# Reading an antibody interface on a ubiquitin-like domain

The target is a ubiquitin-like domain-containing protein from the Microbotryomycetes, a class of fungi. The site spans several strands, their neighbouring loops and a little of a helix, mixing acidic side chains with hydrophobic ones.

Target sequence: MSEERQEVPEVKPQAEHVSLKIAGQGFPDLMIKVKKTTKLQKMMAAYCERAGKSLSEVRFMFDGVKLRGDQNVASLDIDDDEEEVMIEVASEAVGGSSL

The binder is an antibody Fv, with this starting sequence: VH: QVQLVQSGAEVKKPGASVKVSCKASGYTFTKHRINWMRQAPGQGLEWMGWIYPLDGATTYADKFQGRVTFTLDTSISTAYMELSRLRSDDTAVYYCARSLKGFTNGVFKYWGQGTLVTVSS VL: DVVMTQSPLSLPVTLGQPASISCRSSQSLVYSSIITFLHWYLQKPGQSPQLLIYLVSNRRHGVPDRFSGSGSGTDFTLKISRVEAEDVGVYYCMQSLQGPYTFGQGTKLEIK

Here is the predicted structure of the unmutated complex.
């Protein structure tokens, strides 16, 4: 007897990972794959360690909006079928207290 | 699923105006720019500009500046393109397209079906 | 304006054979080592254009891997490793580095 009536659960694609591509004029490029539940602070810290920068020296933007470390990747609201997200990095122009 | 559905074909006389609608569904309308392109019969594609529903910002290609206007009705997730002082060489299929975001906001992932505008005396 | 020049403009191809389309920009499209603002669209007969490849080499989800893009600076290539009947149409390159965004003239691919 076949079990043809069993509906597929609401299993969505398991694309819970997204590739973040970070680039900016005068900044090294970085690509990092993360889960959508990952806080952006993790990406920001990884970038800064790789680039030899402090977090206070740089800002990260997506679609013209400055990103906060307390956001997670899911908050970017990218299409479900998109596997790559391009994030801009630039110099933080404010707060020169640490030189 | 993302869809862009455009208004039907139009026949206009020289000197008139035309307003093409582009109704969006399947995504958050304010989060992506809408670009407008046209294609004259047997010819290639020409970019006309974009509107960003988030804040209503627009950019028009210089060729169309002063003749084209992009507008929105966000309550029905619809963008409009109005082209005035029509000439016979404005005869074309007009397309709306939704871009990606960020650096790729100039990449047109979803396109409307096109609207033929014929300008003849 | 950035001028985009495609060649050939007409490309008759035998089914199953490779095809190659060239696109040249009048200035560099490079922003960074991982971002170059060059994209490819296919317009099948009677249809709207569809995105094939963005940022030189990234295939849109659902585009077969027989399509590939390459190039750098000002010179770009779209390749089809084995042409199928569904590949018939007009191929356009486009730059989005600066406004106005500009398309190449198109390359009409036909089956011989």

Everything said here about binding, structures and outcomes alike, comes from computational prediction rather than measurement. Numbering runs sequentially along each chain, not by an antibody scheme. Each mutant is made from and compared with the template, meaning the best design so far.

## The acidic loop and the first light-chain loop

Heavy-chain L100R+K109A alters a leucine that grazes target E82 and a lysine that forms salt bridges with target D79 and D81. Predicted affinity decreases sharply, and no reliable bound arrangement emerges. Losing the salt bridges is a plausible cause, though the new arginine may contribute.

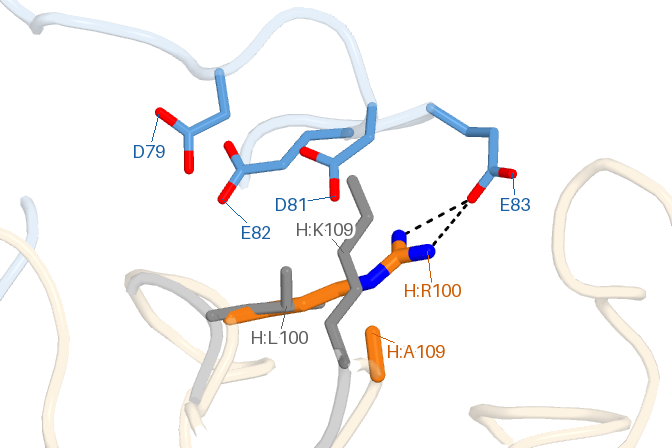
Heavy-chain L100R+K109A near target D79, D81 and E82, with old side chains gray, new ones orange and target residues blue. In every panel, a dashed line is a polar contact in that particular model; the text goes by what most predictions agree on, which may be fewer bonds.

In light-chain Y31S+S33N, the outgoing tyrosine rests against target G24 and Q25, and the serine hydrogen-bonds to target D29. This mutant ranks far lower and cannot be placed with confidence. A small serine probably cannot cover the surface that the ring does, but either replacement could be responsible.

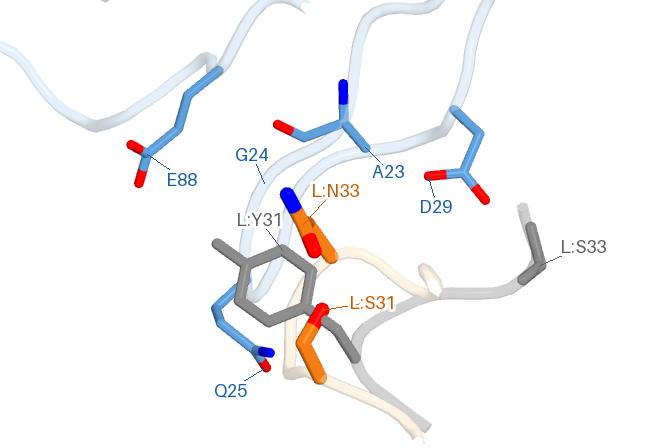
Light-chain Y31S+S33N laid onto the template's pose, near target G24, Q25 and D29.

Heavy-chain K109R + light-chain I34D keeps a positive charge facing target D79 and D81, while changing an isoleucine that lies against target K21, A23 and D29. Predicted affinity decreases, leaving the pose uncertain. The new aspartate may be repelled by D29, or arginine may fit less well than lysine.

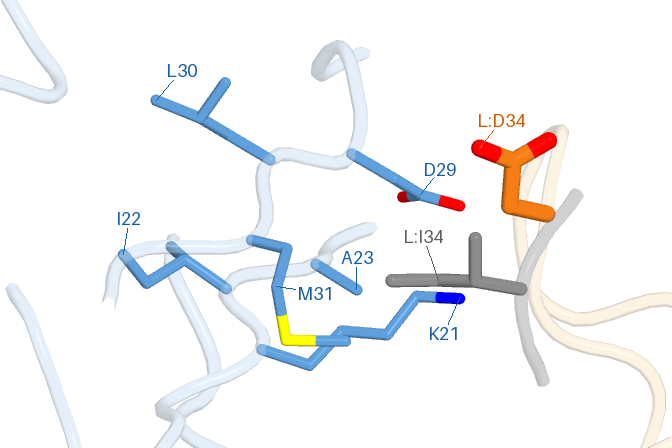
Light-chain I34D beside target K21, A23 and D29.

Heavy-chain H32D+Y52R replaces a histidine in faint contact with target D79 and a tyrosine hydrogen-bonded to target D63. The pair ranks lower. There is no dependable pose to inspect, but an acid near D79 and the removal of the ring beside D63 are both possible costs.

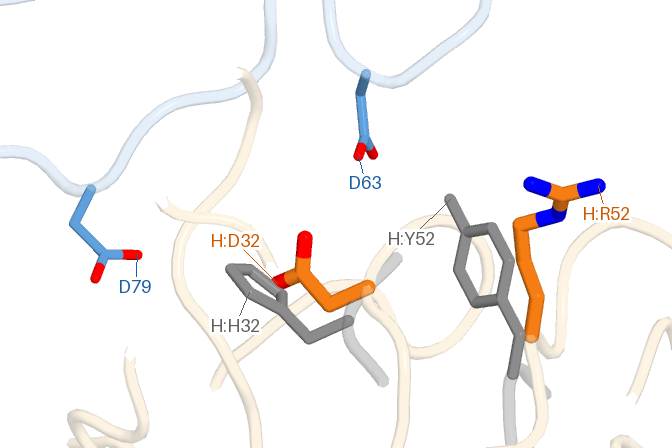
Heavy-chain H32D+Y52R with target D63 and D79.

Heavy-chain K109L + light-chain Y31E changes the lysine paired with target D79 and D81 and the tyrosine covering target G24 and Q25. The result is a large decrease in predicted affinity, with no settled pose. Leucine cannot form salt bridges and glutamate lacks a flat ring, so both patches may suffer.

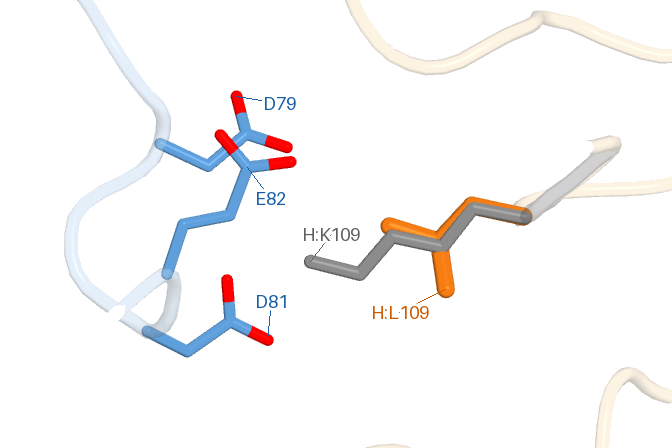
Heavy-chain K109L laid onto the template's pose, near target D79, D81 and E82.

Heavy-chain K109Y + light-chain S32I exchanges the same lysine, along with a serine that only brushes target A23 and D29. It ranks much lower, and its placement is unresolved. Every mutant lacking a positive charge at heavy-chain 109 falls steeply, suggesting that the charge matters, although none tests it alone.

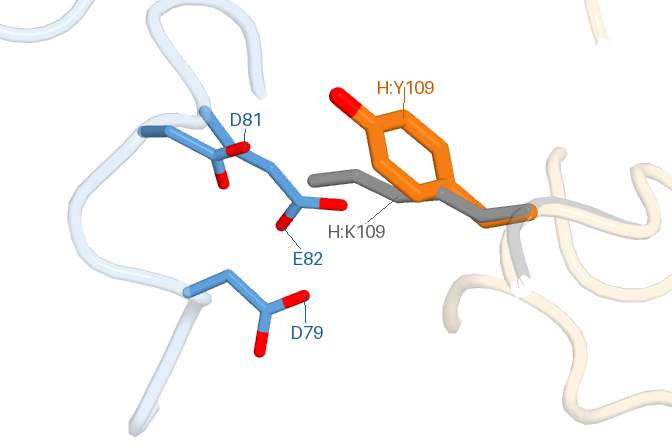
Heavy-chain K109Y overlaid on the template's pose, with target D79, D81 and E82.

## The strand face and its acidic borders

Heavy-chain Y52F+F103M takes the hydroxyl from the tyrosine bonded to target D63 and swaps the ring lying on target M86 and E88. Predicted affinity increases, and this mutant becomes the template. Heavy-chain F52 only skims D63, heavy-chain M103 keeps the M86 and E88 contacts, and light-chain I35 now reaches M86. Flexible methionine may settle onto the strand more easily than a rigid ring, though the credit cannot be divided.

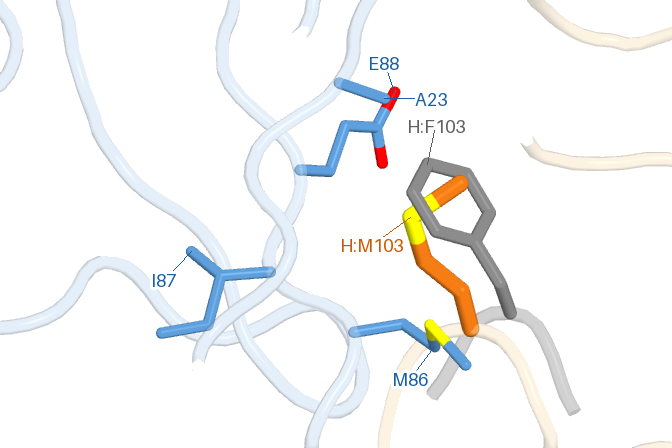
Heavy-chain F103M against target M86, I87 and E88.

Heavy-chain R98G + light-chain S33F replaces an arginine salt-bridged to target D79 and a serine hydrogen-bonded to target D29. The mutant ranks far below the template and yields no trustworthy pose. Neither new residue can make those side-chain bonds, which probably accounts for the drop.

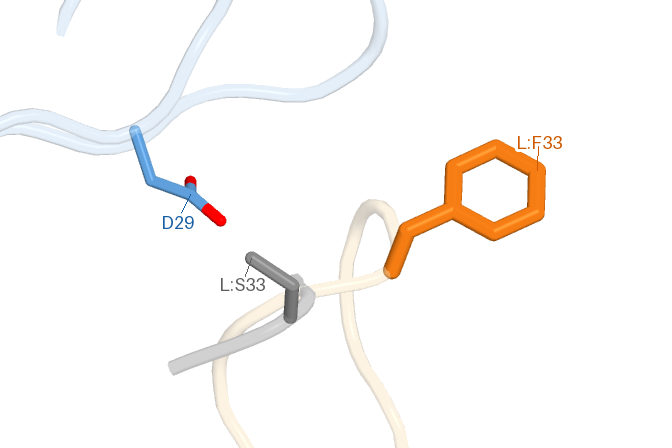
Light-chain S33F laid onto the template's pose, beside target D29.

Heavy-chain R98Y changes that partner of target D79 on its own. Predicted affinity decreases steeply, again without a clear bound arrangement. This isolates the arginine as important, most likely for its salt bridge, although it may also support the shape of the third heavy-chain loop.

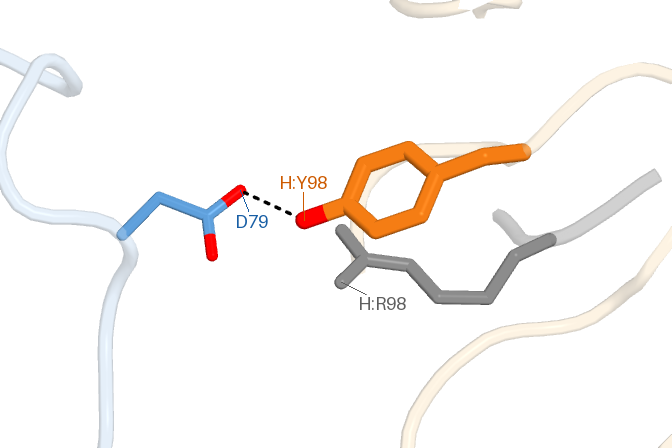
Heavy-chain R98Y beside target D79.

Light-chain N58K replaces an asparagine that hardly reaches target E84. It ranks higher and is carried forward. The lysine lies along E84 and forms a salt bridge, which apparently outweighs having the like charge of target K21 nearby. Elsewhere, heavy-chain M103 gains a backbone-to-backbone hydrogen bond with target M86 and contact with target I87, while heavy-chain N105 bonds to target D63. The benefit may therefore include better seating of the whole Fv.

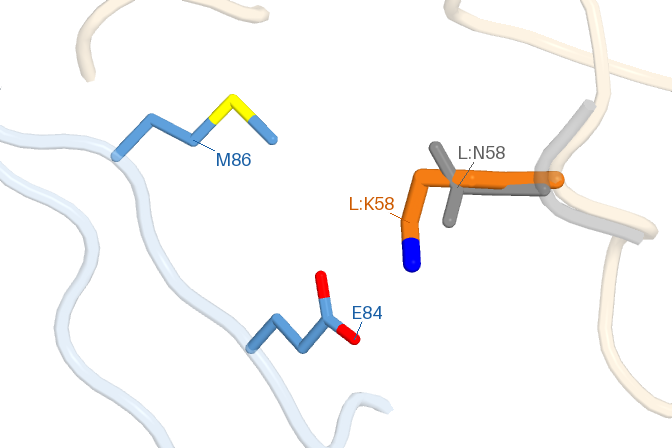
Light-chain N58K with target E84 and M86.

## Around target D77, D29 and D63

Heavy-chain K31S + light-chain I34A shortens two side chains, the lysine resting on target D77 and the isoleucine touching target K21 and D29. Predicted affinity increases, and both replacements join the template. The serine hydrogen-bonds to D77, while the alanine touches D29 and bonds to it through its backbone. Heavy-chain K101 loses contact with D77, and light-chain S33 loses its backbone bond to D29. The new hydrogen bonds may suit these aspartates better, but neither replacement is tested alone.

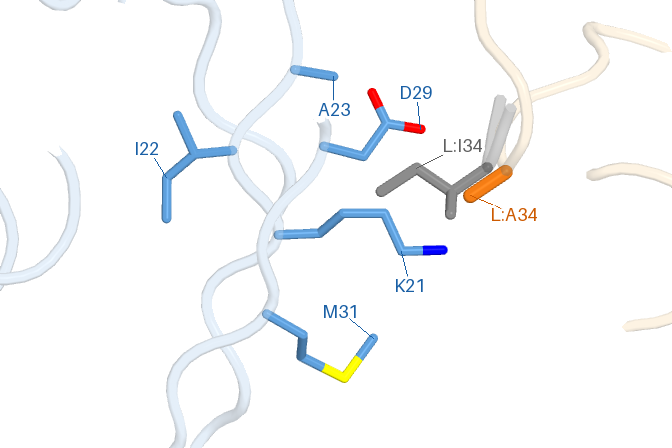
Light-chain I34A near target K21, A23 and D29.

Heavy-chain S31K + light-chain K58N restores two starting residues, replacing the serine bonded to target D77 and the lysine paired with target E84. This combination ranks far lower. The restored lysine forms a salt bridge with D77 and other contacts appear, but the E84 bridge is gone, as are heavy-chain M103's backbone bond to target M86 and its contact with I87. Gains around D77 seem unable to offset a looser hold on the strand.

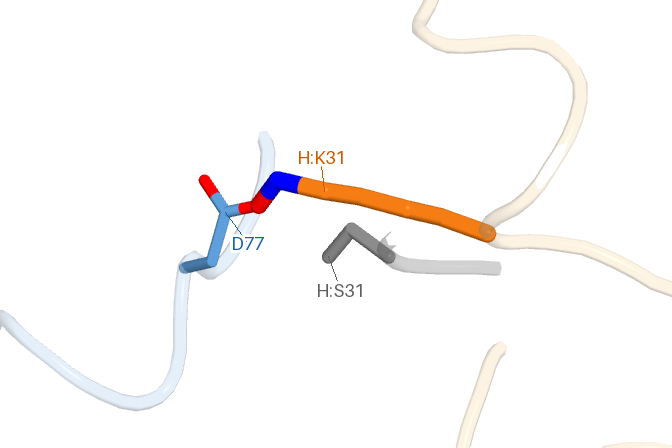
Heavy-chain S31K beside target D77.

In heavy-chain K101R + light-chain A34L, the original lysine lies on target F62, forms a salt bridge with D63 and bonds to the backbone of L76, while the alanine meets target D29. Predicted affinity is essentially unchanged, so the template stays. Arginine keeps those three interactions, leucine keeps the D29 contacts, and heavy-chain T28 gains a hydrogen bond to target D77. Both positions appear to accept a larger residue that preserves their interactions.

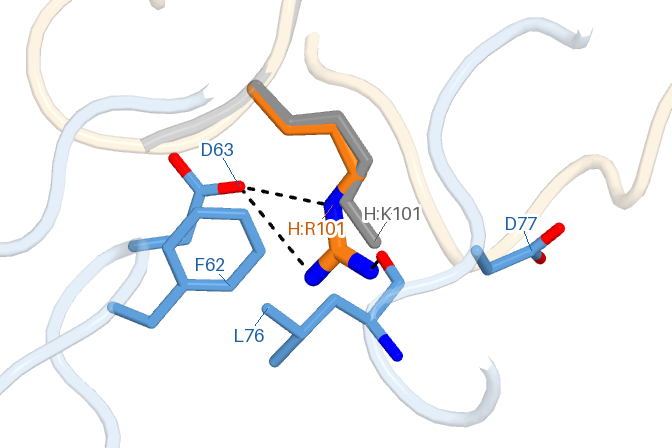
Heavy-chain K101R among target F62, D63, L76 and D77.

Heavy-chain T28Y+K101S changes that same lysine and a threonine at the fringe of target D77. It ranks lower. The tyrosine leans on D77 and the serine still touches target F62, but the salt bridge to D63 and the bond to L76 disappear. Serine's lack of reach and charge is the likely problem, although light-chain S32 also loses its bond to target D29.

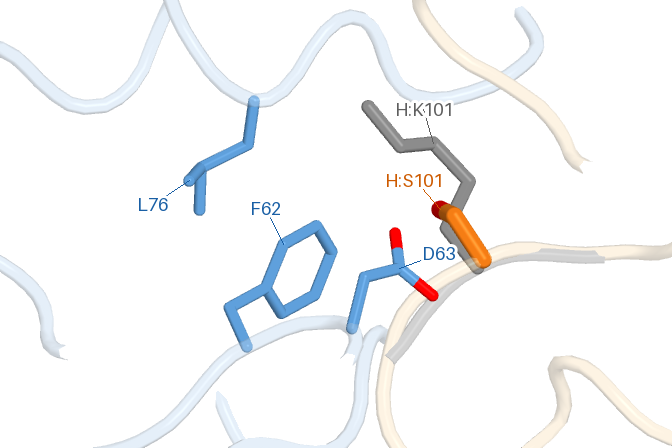
Heavy-chain K101S near target F62, D63 and L76, with the template laid onto the new pose.

Heavy-chain S31R + light-chain Y31N replaces the serine bonded to target D77 and the tyrosine spread over target A23, G24 and Q25. A large decrease in predicted affinity follows. Arginine forms a salt bridge with D77, but asparagine finds no stable contact, and heavy-chain M103 loses its backbone bond to target M86. The missing ring is a likely cause, since every mutant without it falls sharply, though always alongside another replacement.

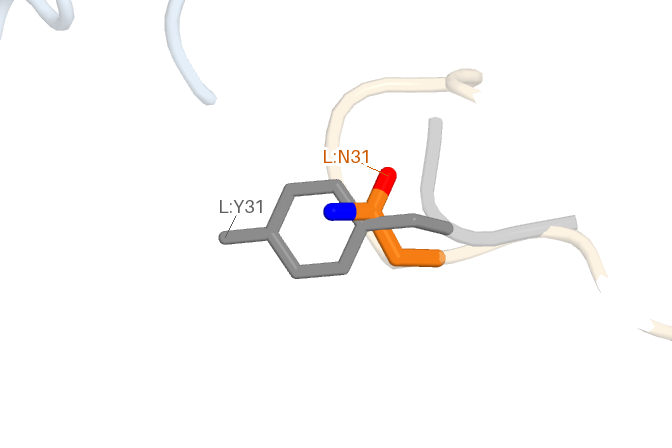
Light-chain Y31N, with the template laid onto the new pose.

## The rim and the third heavy-chain loop

Heavy-chain L54E puts an acid in place of a leucine that just grazes target V65. The ranking holds about level, and the template is retained. Glutamate makes no lasting contact, suggesting that this position contributes little.

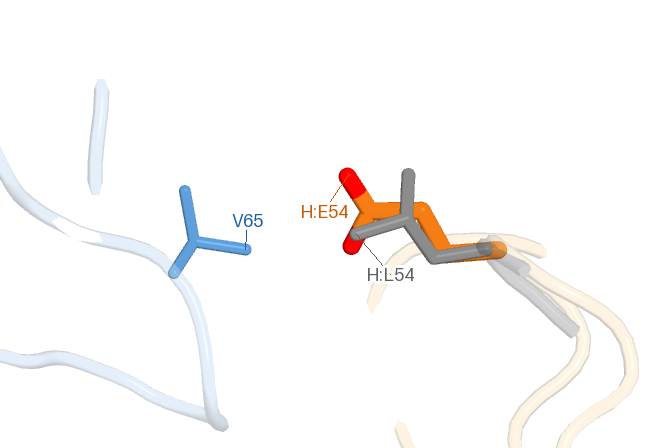
Heavy-chain L54E near target V65.

Light-chain H61K replaces a histidine resting against target D81. Predicted affinity stays about the same, and the replacement is not kept. Lysine touches D81 without forming a salt bridge, which may explain why the added charge brings no gain.

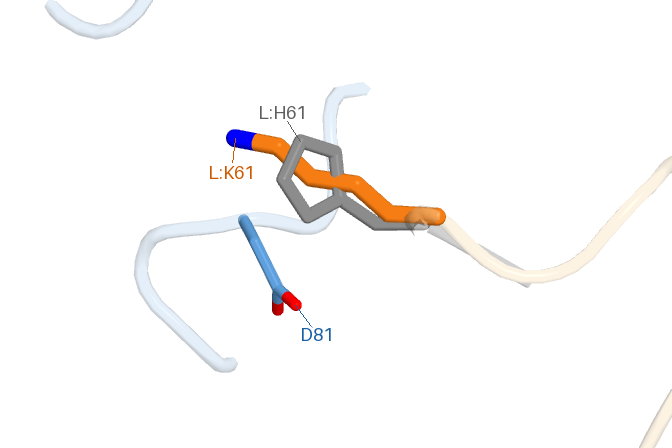
Light-chain H61K beside target D81.

Heavy-chain L100R+M103F changes a leucine now lying against target E82 and the methionine running along target M86, I87 and E88. The mutant ranks much lower. Arginine forms salt bridges with target D63 and D79, and phenylalanine extends to target A23 and the terminal L99, which picks up further hydrogen bonds. However, the backbone bond to M86 is lost, along with heavy-chain contacts from S31 to target D77, F52 to target D63 and K101 to target F62. The interface seems to rearrange, trading useful contacts for less valuable ones.

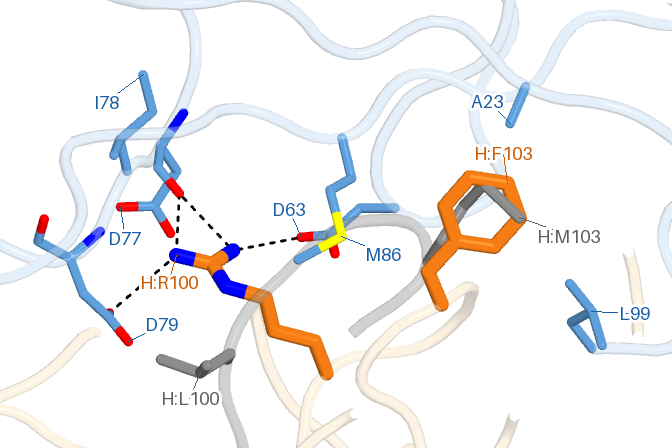
Heavy-chain L100R+M103F with target A23, D63, D79, M86 and L99.

## The whole interface

The best design overall carries heavy-chain K31S+Y52F+F103M and light-chain I34A+N58K. It ranks far higher than the start, and its interface is predicted with moderate confidence.

Final sequence: VH: QVQLVQSGAEVKKPGASVKVSCKASGYTFTSHRINWMRQAPGQGLEWMGWIFPLDGATTYADKFQGRVTFTLDTSISTAYMELSRLRSDDTAVYYCARSLKGMTNGVFKYWGQGTLVTVSS VL: DVVMTQSPLSLPVTLGQPASISCRSSQSLVYSSAITFLHWYLQKPGQSPQLLIYLVSKRRHGVPDRFSGSGSGTDFTLKISRVEAEDVGVYYCMQSLQGPYTFGQGTKLEIK

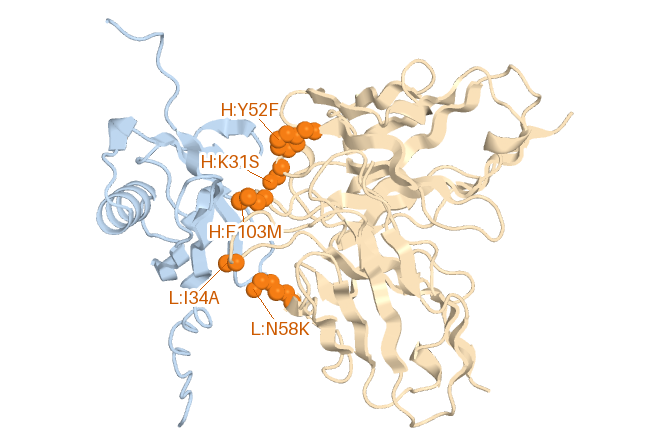
The final complex, with the target pale blue, the binder pale orange and side chains that differ from the start as orange spheres.

The predictions favor positive charges placed where they can pair with the target's acids: heavy-chain R98 with D79, heavy-chain K109 with D79, D81 and E82, lysine or arginine at heavy-chain 101 with D63, and light-chain K58 with E84. Single replacements support heavy-chain R98 and light-chain K58, while the others are inferred from paired changes.

They also favor heavy-chain M103 along the target's M86 strand, together with heavy-chain F52, and the ring of light-chain Y31 over target A23 to Q25. Small hydrogen-bonding side chains appear to suit heavy-chain 31, facing target D77, and light-chain 32 and 33, facing target D29. Light-chain 34 accepts alanine or leucine, and heavy-chain 54 and light-chain 61 tolerate the replacements tried.

The predictions argue against removing the paired positive charges, shrinking light-chain Y31 or placing acids beside target D29 and D79. Extra positive charge is not enough by itself, since mutants that gain salt bridges while losing the backbone bond to target M86 rank far lower.